# Fitting a nanobody to thioredoxin

A glutamate projects from a helix of the target, a thioredoxin from Cyanophyceae, into a cluster of nanobody side chains. The site extends along that helix and across to a neighbouring strand.

Target sequence: MALIVDEKTFVPEVLDASTPVLVNFWAPWCGLCRLVSPMLNRLNVESEEAIKLVSINADDNLRLANTYRLTSLPTIMVFRHGQVIYRLDEFKTHDELRNSIHELHTTLLSQYALSYGYSI

Starting nanobody: EVQLLESGGGLVQPGGSLRLSCAASGRTDSINAMGWFRQAPGKGREFVATIVVFSGRTYYGDSVKGRFTISRDNSKNTAYLQMNSLRAEDTAVYYCAAIGPGTLSIYTPERYDYWGQGTQVTVSS

Predicted structure:
Amino acid sequence: MALIVDEKTFVPEVLDASTPVLVNFWAPWCGLCRLVSPMLNRLNVESEEAIKLVSINADDNLRLANTYRLTSLPTIMVFRHGQVIYRLDEFKTHDELRNSIHELHTTLLSQYALSYGYSI
Amino acid sequence: EVQLLESGGGLVQPGGSLRLSCAASGRTDSINAMGWFRQAPGKGREFVATIVVFSGRTYYGDSVKGRFTISRDNSKNTAYLQMNSLRAEDTAVYYCAAIGPGTLSIYTPERYDYWGQGTQVTVSS
Repeated sequence: MALIVDEKTFVPEVLDASTPVLVNFWAPWCGLCRLVSPMLNRLNVESEEAIKLVSINADDNLRLANTYRLTSLPTIMVFRHGQVIYRLDEFKTHDELRNSIHELHTTLLSQYALSYGYSI
Repeated sequence: EVQLLESGGGLVQPGGSLRLSCAASGRTDSINAMGWFRQAPGKGREFVATIVVFSGRTYYGDSVKGRFTISRDNSKNTAYLQMNSLRAEDTAVYYCAAIGPGTLSIYTPERYDYWGQGTQVTVSS
């Protein structure tokens, strides 16, 4: 389950986190955004929580949306040591979203989940 | 900095085949994916195919699925696009492209950091 974050909690929960943080920017009016949570929850389980999941409502957090220059929703960003290391956006279809998150999932598991033990 | 050198274009009859090559040089260890887009006159760049370097998975545009195959020789940093059963609507300039670090938005031409010069493919009856 992703942690809900806003402008007050962004620095401690995202920028200052000790683990990589996957941020999902969404809004209630965004149809594709409804598909994201199940896809990201699988990553959290498979990484054994080595990657922190964060959810930010872009409509309620306009300063963050402006700071990161959001042009579309959903926008998925991965932070590590306070820096954006991946940004995925501009999804037009369910298939584009699924395939791009699948590749992000594979990449992040290889980088971070292997620290808990061996996987094939 | 990555440089992409394309080859293999040309004129072919409908139903024929061509193989495009794209050799990467420079900082090739930073490439996350390699693929092709195409542009017909008066149209935008259309996604054709991409291979993701780490996973080896391949993705295709709907108009080419089942006819085109992308592959990559990791030892040579070269991607190949085998184009079979070519049709007149495949006529376009084909651009090799690569994604550097920081994204896996494989369908969006604006997210590709490196581009080849383009090679013309013409399918003519």

Numbering is sequential along each chain, not by an antibody scheme, so this glutamate is target E103. The binder's CDR2 loop faces the helix, while CDR3 reaches both helix and strand. All structures and effects on binding here come from computation, not experiment. Each mutant of the binder is built on and compared with the reference, the best design so far.

## CDR2 along the helix

What does F54L do beside the target helix?

Result: It is expected to enhance affinity and becomes the reference. Phenylalanine lies against target T106 and S110, whereas leucine meets T106 and T107. The branched side chain may fit the two threonines better in this setting, though the contacts alone do not establish why.

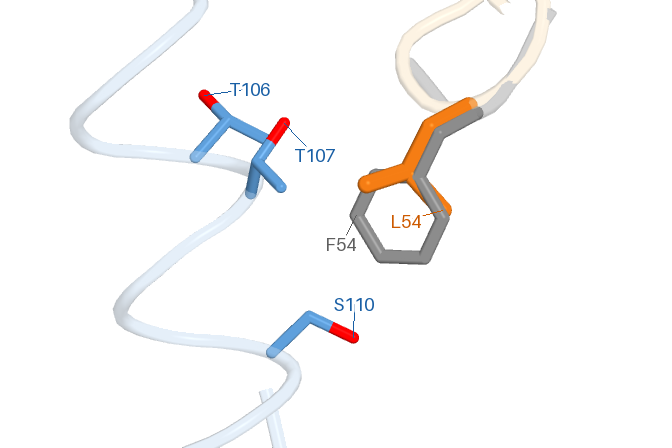
F54L beside target T106, T107 and S110, with the old side chain gray, the new one orange and target residues blue. Throughout, dashed lines are the polar contacts of just the one model drawn; only those that persist from model to model count as bonds in the text.

How does R57F, which trades a charge for an aromatic ring, fare?

Result: Binding is predicted to diminish sharply, so arginine stays. It rests against target H102, forms a salt bridge with E103 and hydrogen-bonds to T106. The mutant cannot be placed reliably; a rigid, nonpolar ring may be hard to accommodate among these polar groups.

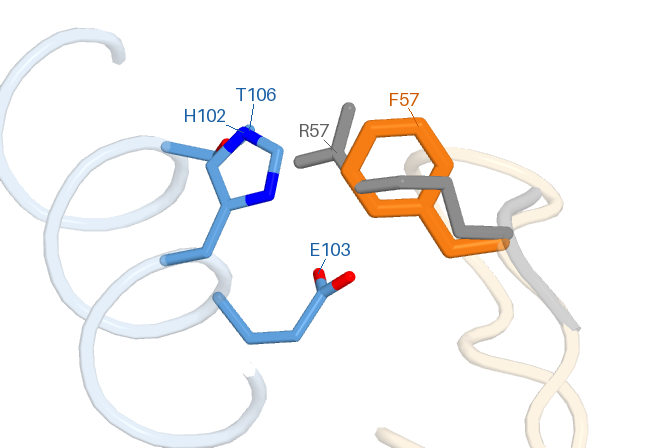
R57F laid onto the reference pose, with target H102, E103 and T106.

## Across helix and strand

What follows from L104F/I106L in CDR3?

Result: The pair is predicted to boost binding, and both mutations are carried forward. Binder F104 keeps the leucine's backbone hydrogen bond to target S100 and its packing against target E103 and L104. It also reaches target Y86, L88 and T107, spanning strand and helix. Binder residue 106 only grazes the target before and after, and binder L54 loses contact with target T106. The ring's wider reach is the likelier source of the gain, but neither mutation is tested alone.

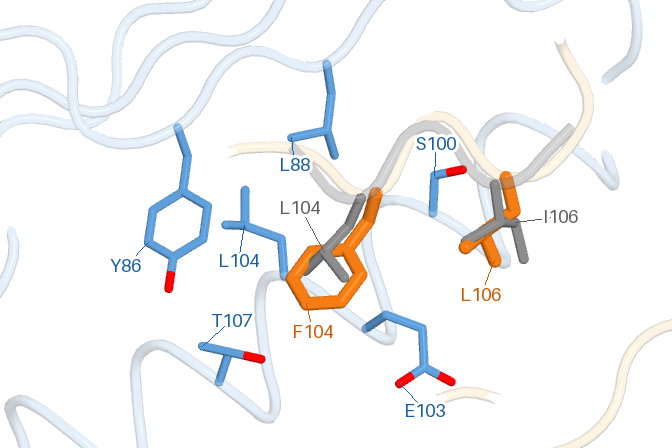
L104F/I106L with target Y86, L88, S100, E103, L104 and T107.

Back in CDR2, what is the effect of R57I?

Result: It is expected to reduce affinity greatly and is dropped. No dependable model emerges to show what replaces arginine's contacts with target H102, E103 and T106. As with phenylalanine, hydrophobic bulk seems ill suited to this polar patch.

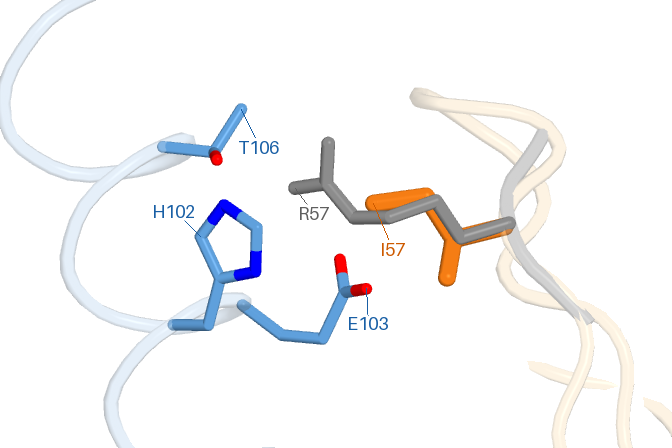
R57I overlaid on the reference pose, near target H102, E103 and T106.

What happens when T103A shortens a side chain next to the strand?

Result: Predicted binding diminishes, and threonine is retained. It hydrogen-bonds to the backbone of target R87, while alanine merely brushes Y86 and R87. The missing bond plausibly leaves CDR3 less firmly held against the strand.

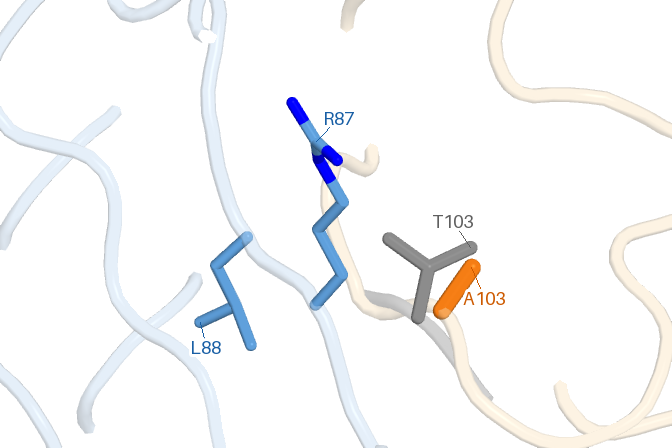
T103A beside target R87 and L88.

How does the interface respond to the charge reversal R111D?

Result: Affinity is expected to fall steeply, so the reference stands. Arginine forms salt bridges with target D89 and E90; aspartate makes no lasting contact and is probably repelled by them. Elsewhere, binder T108 loses its packing and hydrogen bond with target E90, and binder F104 loses contact with target L88.

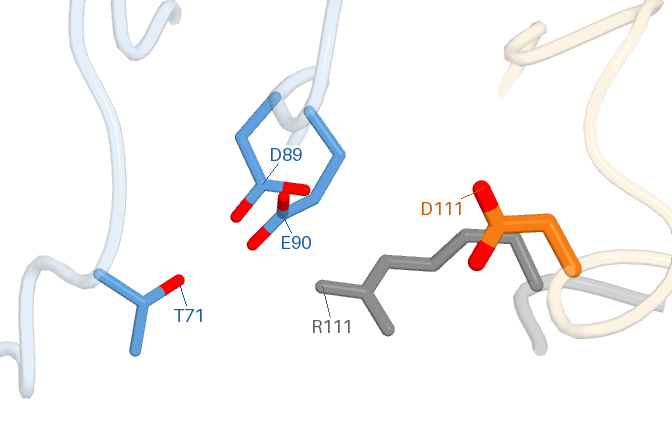
R111D with target T71, D89 and E90.

What does one extra carbon do in V52I?

Result: The mutation is predicted to diminish binding and is not kept. Both side chains lean on target E103, but with isoleucine, binder S55 loses its hydrogen bond to that glutamate and binder L54 leaves target T107. The added bulk may nudge CDR2 out of position.

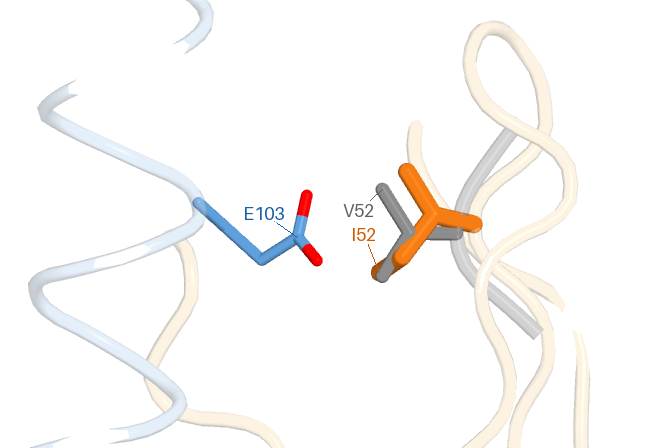
V52I next to target E103.

How does a larger ring fare in F104W?

Result: A large reduction in affinity is expected, and phenylalanine remains. Tryptophan preserves most contacts and exchanges packing on target T107 for a hydrogen bond. However, binder L54 no longer touches target T107, and binder S55 and R57 lose hydrogen bonds to target E103 and T106, respectively. The indole appears to fit at the expense of CDR2.

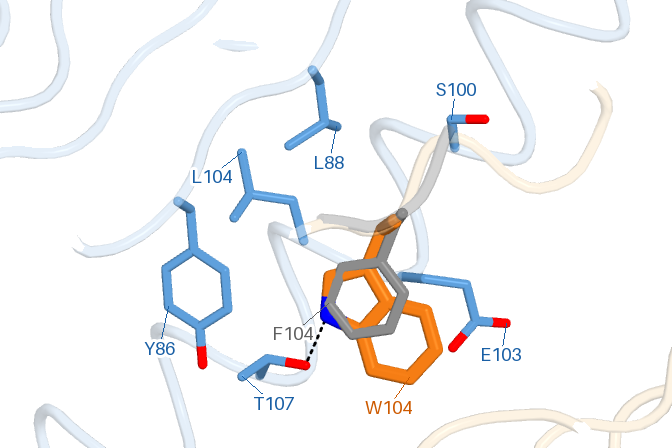
F104W among target Y86, L88, S100, E103, L104 and T107.

## Polar contacts of both loops

What comes of replacing two tyrosines in Y59G/Y107P?

Result: The mutant is predicted to diminish binding severely and is set aside. In the reference, binder Y59 lies on target N99 and E103 and hydrogen-bonds to E103, while binder Y107 covers target E96 and N99 and hydrogen-bonds to N99. The mutant has no trustworthy placement. Lost rings or altered backbone flexibility could be responsible, and the two mutations cannot be separated.

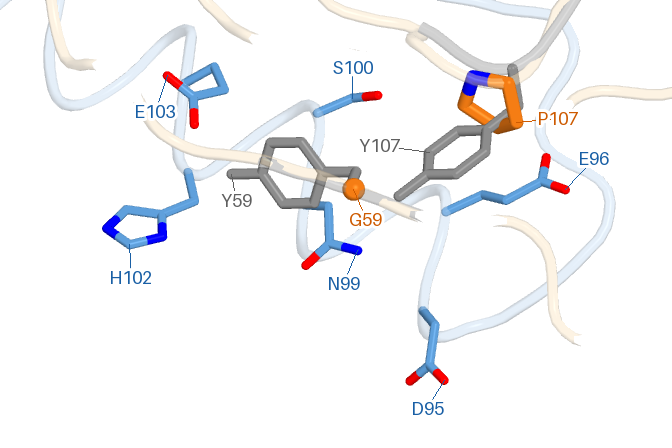
Y59G/Y107P laid onto the reference pose, with target D95, E96, N99, S100, H102 and E103.

What is the net effect of S55T/R111L?

Result: Together they are expected to reduce affinity markedly, and neither is kept. Threonine preserves serine's hydrogen bond to target E103 and adds packing on T106. Leucine hardly reaches target D89 and cannot form arginine's salt bridges to D89 and E90. In light of R111D, the lost positive charge is the likelier cause, although it is not isolated here.

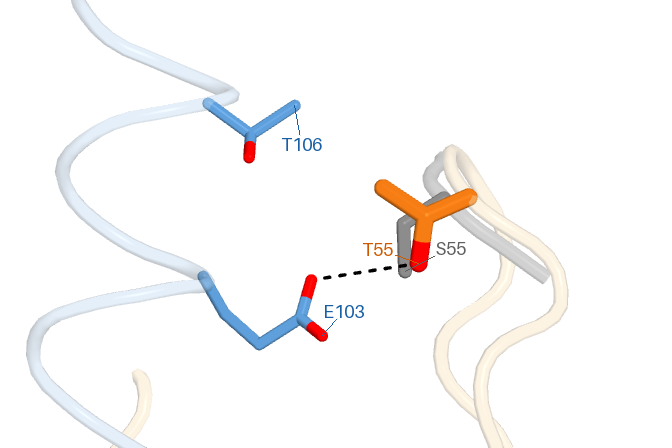
S55T beside target E103 and T106.

How does Y107D, an acid in place of a ring, compare?

Result: It is predicted to diminish binding greatly, so tyrosine stays. The model cannot settle on a bound arrangement. Aspartate lacks the broad surface that tyrosine lays over target E96 and N99, and its charge may be unwelcome near E96.

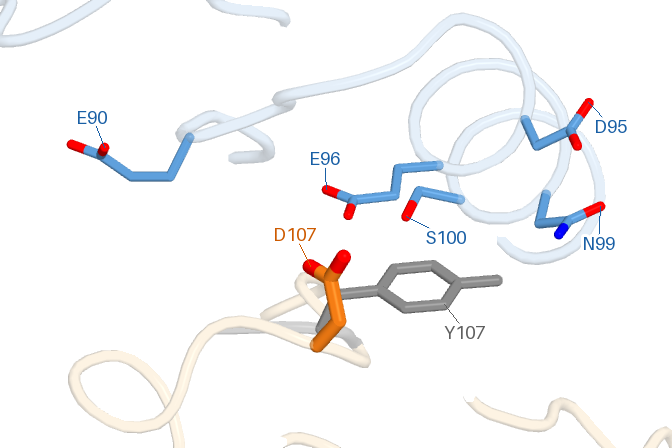
Y107D overlaid on the reference pose, with target E90, D95, E96, N99 and S100.

## The strand edge and the helix face

What happens when G102W puts the largest side chain in place of the smallest?

Result: This mutation is expected to enhance affinity and joins the reference. Glycine makes a backbone-to-backbone hydrogen bond with target R87. Tryptophan keeps it and also packs against that arginine. Aromatic rings pair well with arginine's long chain and flat, charged tip, which may explain the gain.

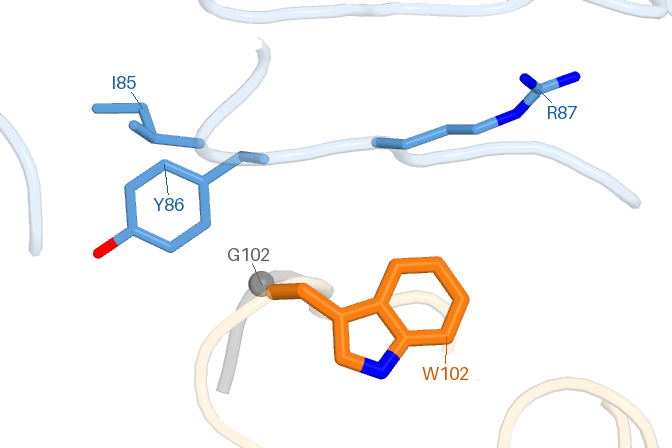
G102W with target I85, Y86 and R87.

What does L54F/R57G do to CDR2?

Result: Predicted binding is about the same, and the reference is unchanged. Phenylalanine trades leucine's contact with target T107 for T106 and S110. Glycine gives up arginine's bonds to target H102, E103 and T106, and only skims E103. Those bonds thus seem dispensable here, suggesting that R57F and R57I suffer mainly from what they introduce.

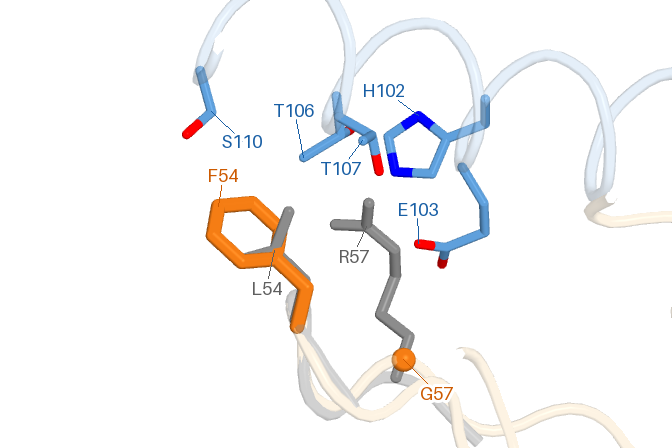
L54F/R57G with target H102, E103, T106, T107 and S110.

How does R57Y/Y107F fare?

Result: Expected affinity is much reduced, and the pair is discarded. With no reliable complex, any explanation is tentative. Tyrosine may crowd the spot where arginine meets target H102, E103 and T106, while phenylalanine lacks a hydroxyl to bond with target N99. Either or both could matter.

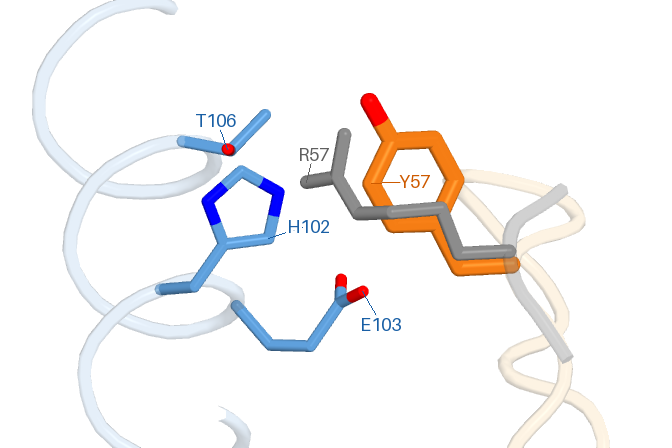
R57Y near target H102, E103 and T106.

What does L54F do by itself?

Result: Affinity is expected to hold roughly steady, and leucine is retained. Packing again shifts from target T107 to T106 and S110. Leucine's earlier advantage apparently depends on its surroundings, perhaps on the contact with target T106 that it has since lost. Comparison with L54F/R57G also implies that R57G costs little.

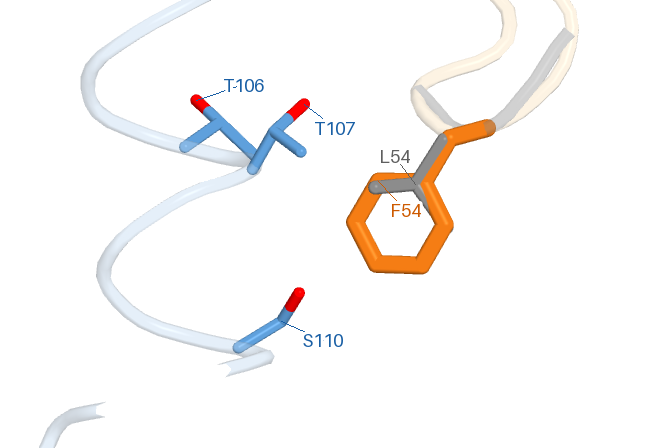
L54F beside target T106, T107 and S110.

## In and around CDR3

What follows from exchanging isomers in I99L?

Result: Little change in binding is predicted, so the reference stays. Neither side chain makes a stable contact with the target, and their similar size probably leaves the loop undisturbed.

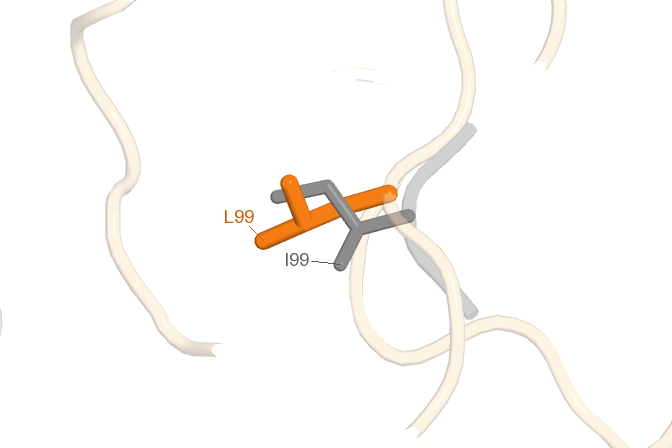
I99L, with no target residue close enough to be drawn.

How does a longer side chain behave in T103M?

Result: It is predicted to diminish binding substantially and is not adopted. Methionine packs against target R87 but gives up threonine's hydrogen bond to its backbone, and binder L54 loses target T107. As with alanine, the missing bond probably matters, and methionine's length may add strain.

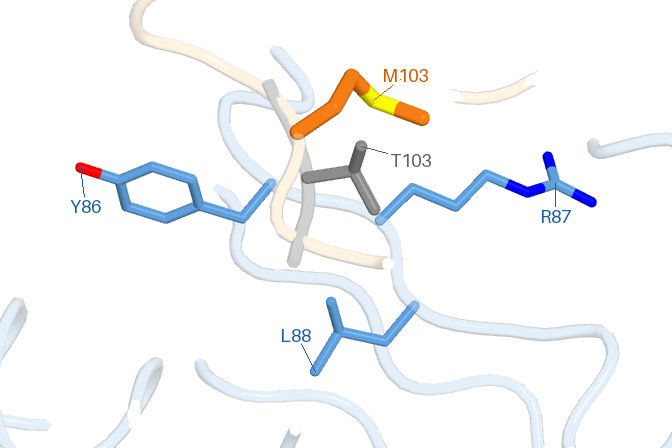
T103M with target Y86, R87 and L88.

What does Y59I/T103A, with one mutation in each loop, produce?

Result: The combination is expected to reduce affinity strongly and is rejected. Its position on the target is uncertain, but the new side chains cannot supply the old hydrogen bonds to target E103 and the R87 backbone. T103A alone costs less in an earlier reference, which suggests that Y59I adds to the loss.

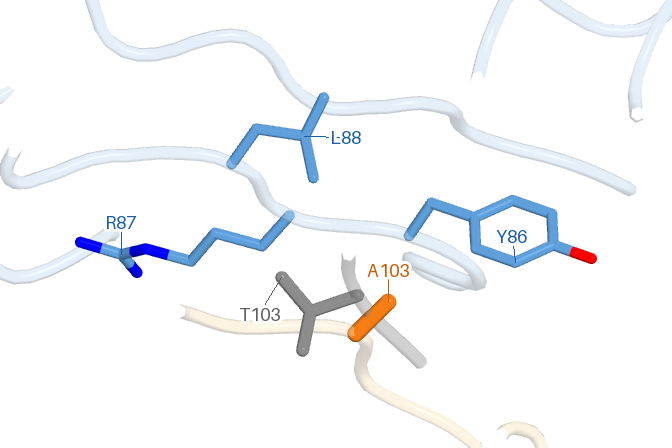
T103A beside target Y86, R87 and L88.

## The whole interface

The best design carries F54L/G102W/L104F/I106L. It is predicted to boost binding greatly over the start, and its interface is modelled with confidence.

Final nanobody: EVQLLESGGGLVQPGGSLRLSCAASGRTDSINAMGWFRQAPGKGREFVATIVVLSGRTYYGDSVKGRFTISRDNSKNTAYLQMNSLRAEDTAVYYCAAIGPWTFSLYTPERYDYWGQGTQVTVSS

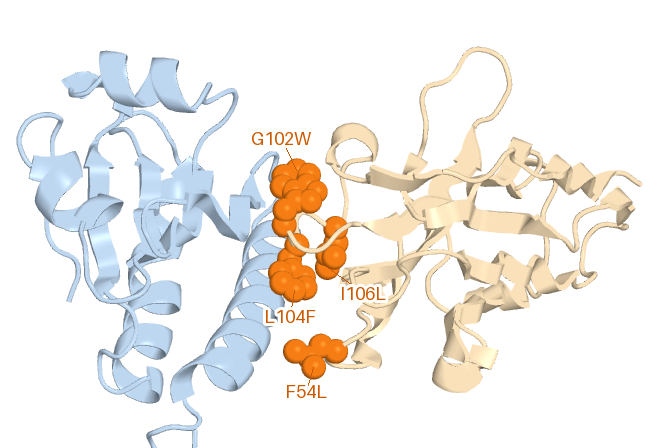
The final complex, with the target pale blue, the binder pale orange and side chains that differ from the start as orange spheres.

Along the target strand, the predictions favor tryptophan at binder 102 to cover target R87, threonine at binder 103 to bond with that residue's backbone, and arginine at binder 111 to pair with target D89 and E90. Between strand and helix they favor phenylalanine at binder 104, introduced together with I106L.

On the helix, they favor tyrosines at binder 59 and 107 around target N99, and compact binder V52 against target E103, to which binder S55 and Y59 hydrogen-bond. Binder 54 accepts leucine or phenylalanine in the final setting. Binder 57 accepts arginine or, at least alongside binder F54, glycine.

In the binder, the predictions argue against bulky uncharged residues at 57, acids at 107 or 111, nonpolar replacements at 103, and extra bulk beyond valine at 52 or phenylalanine at 104, where a side chain can keep its own contacts while its neighbours lose theirs.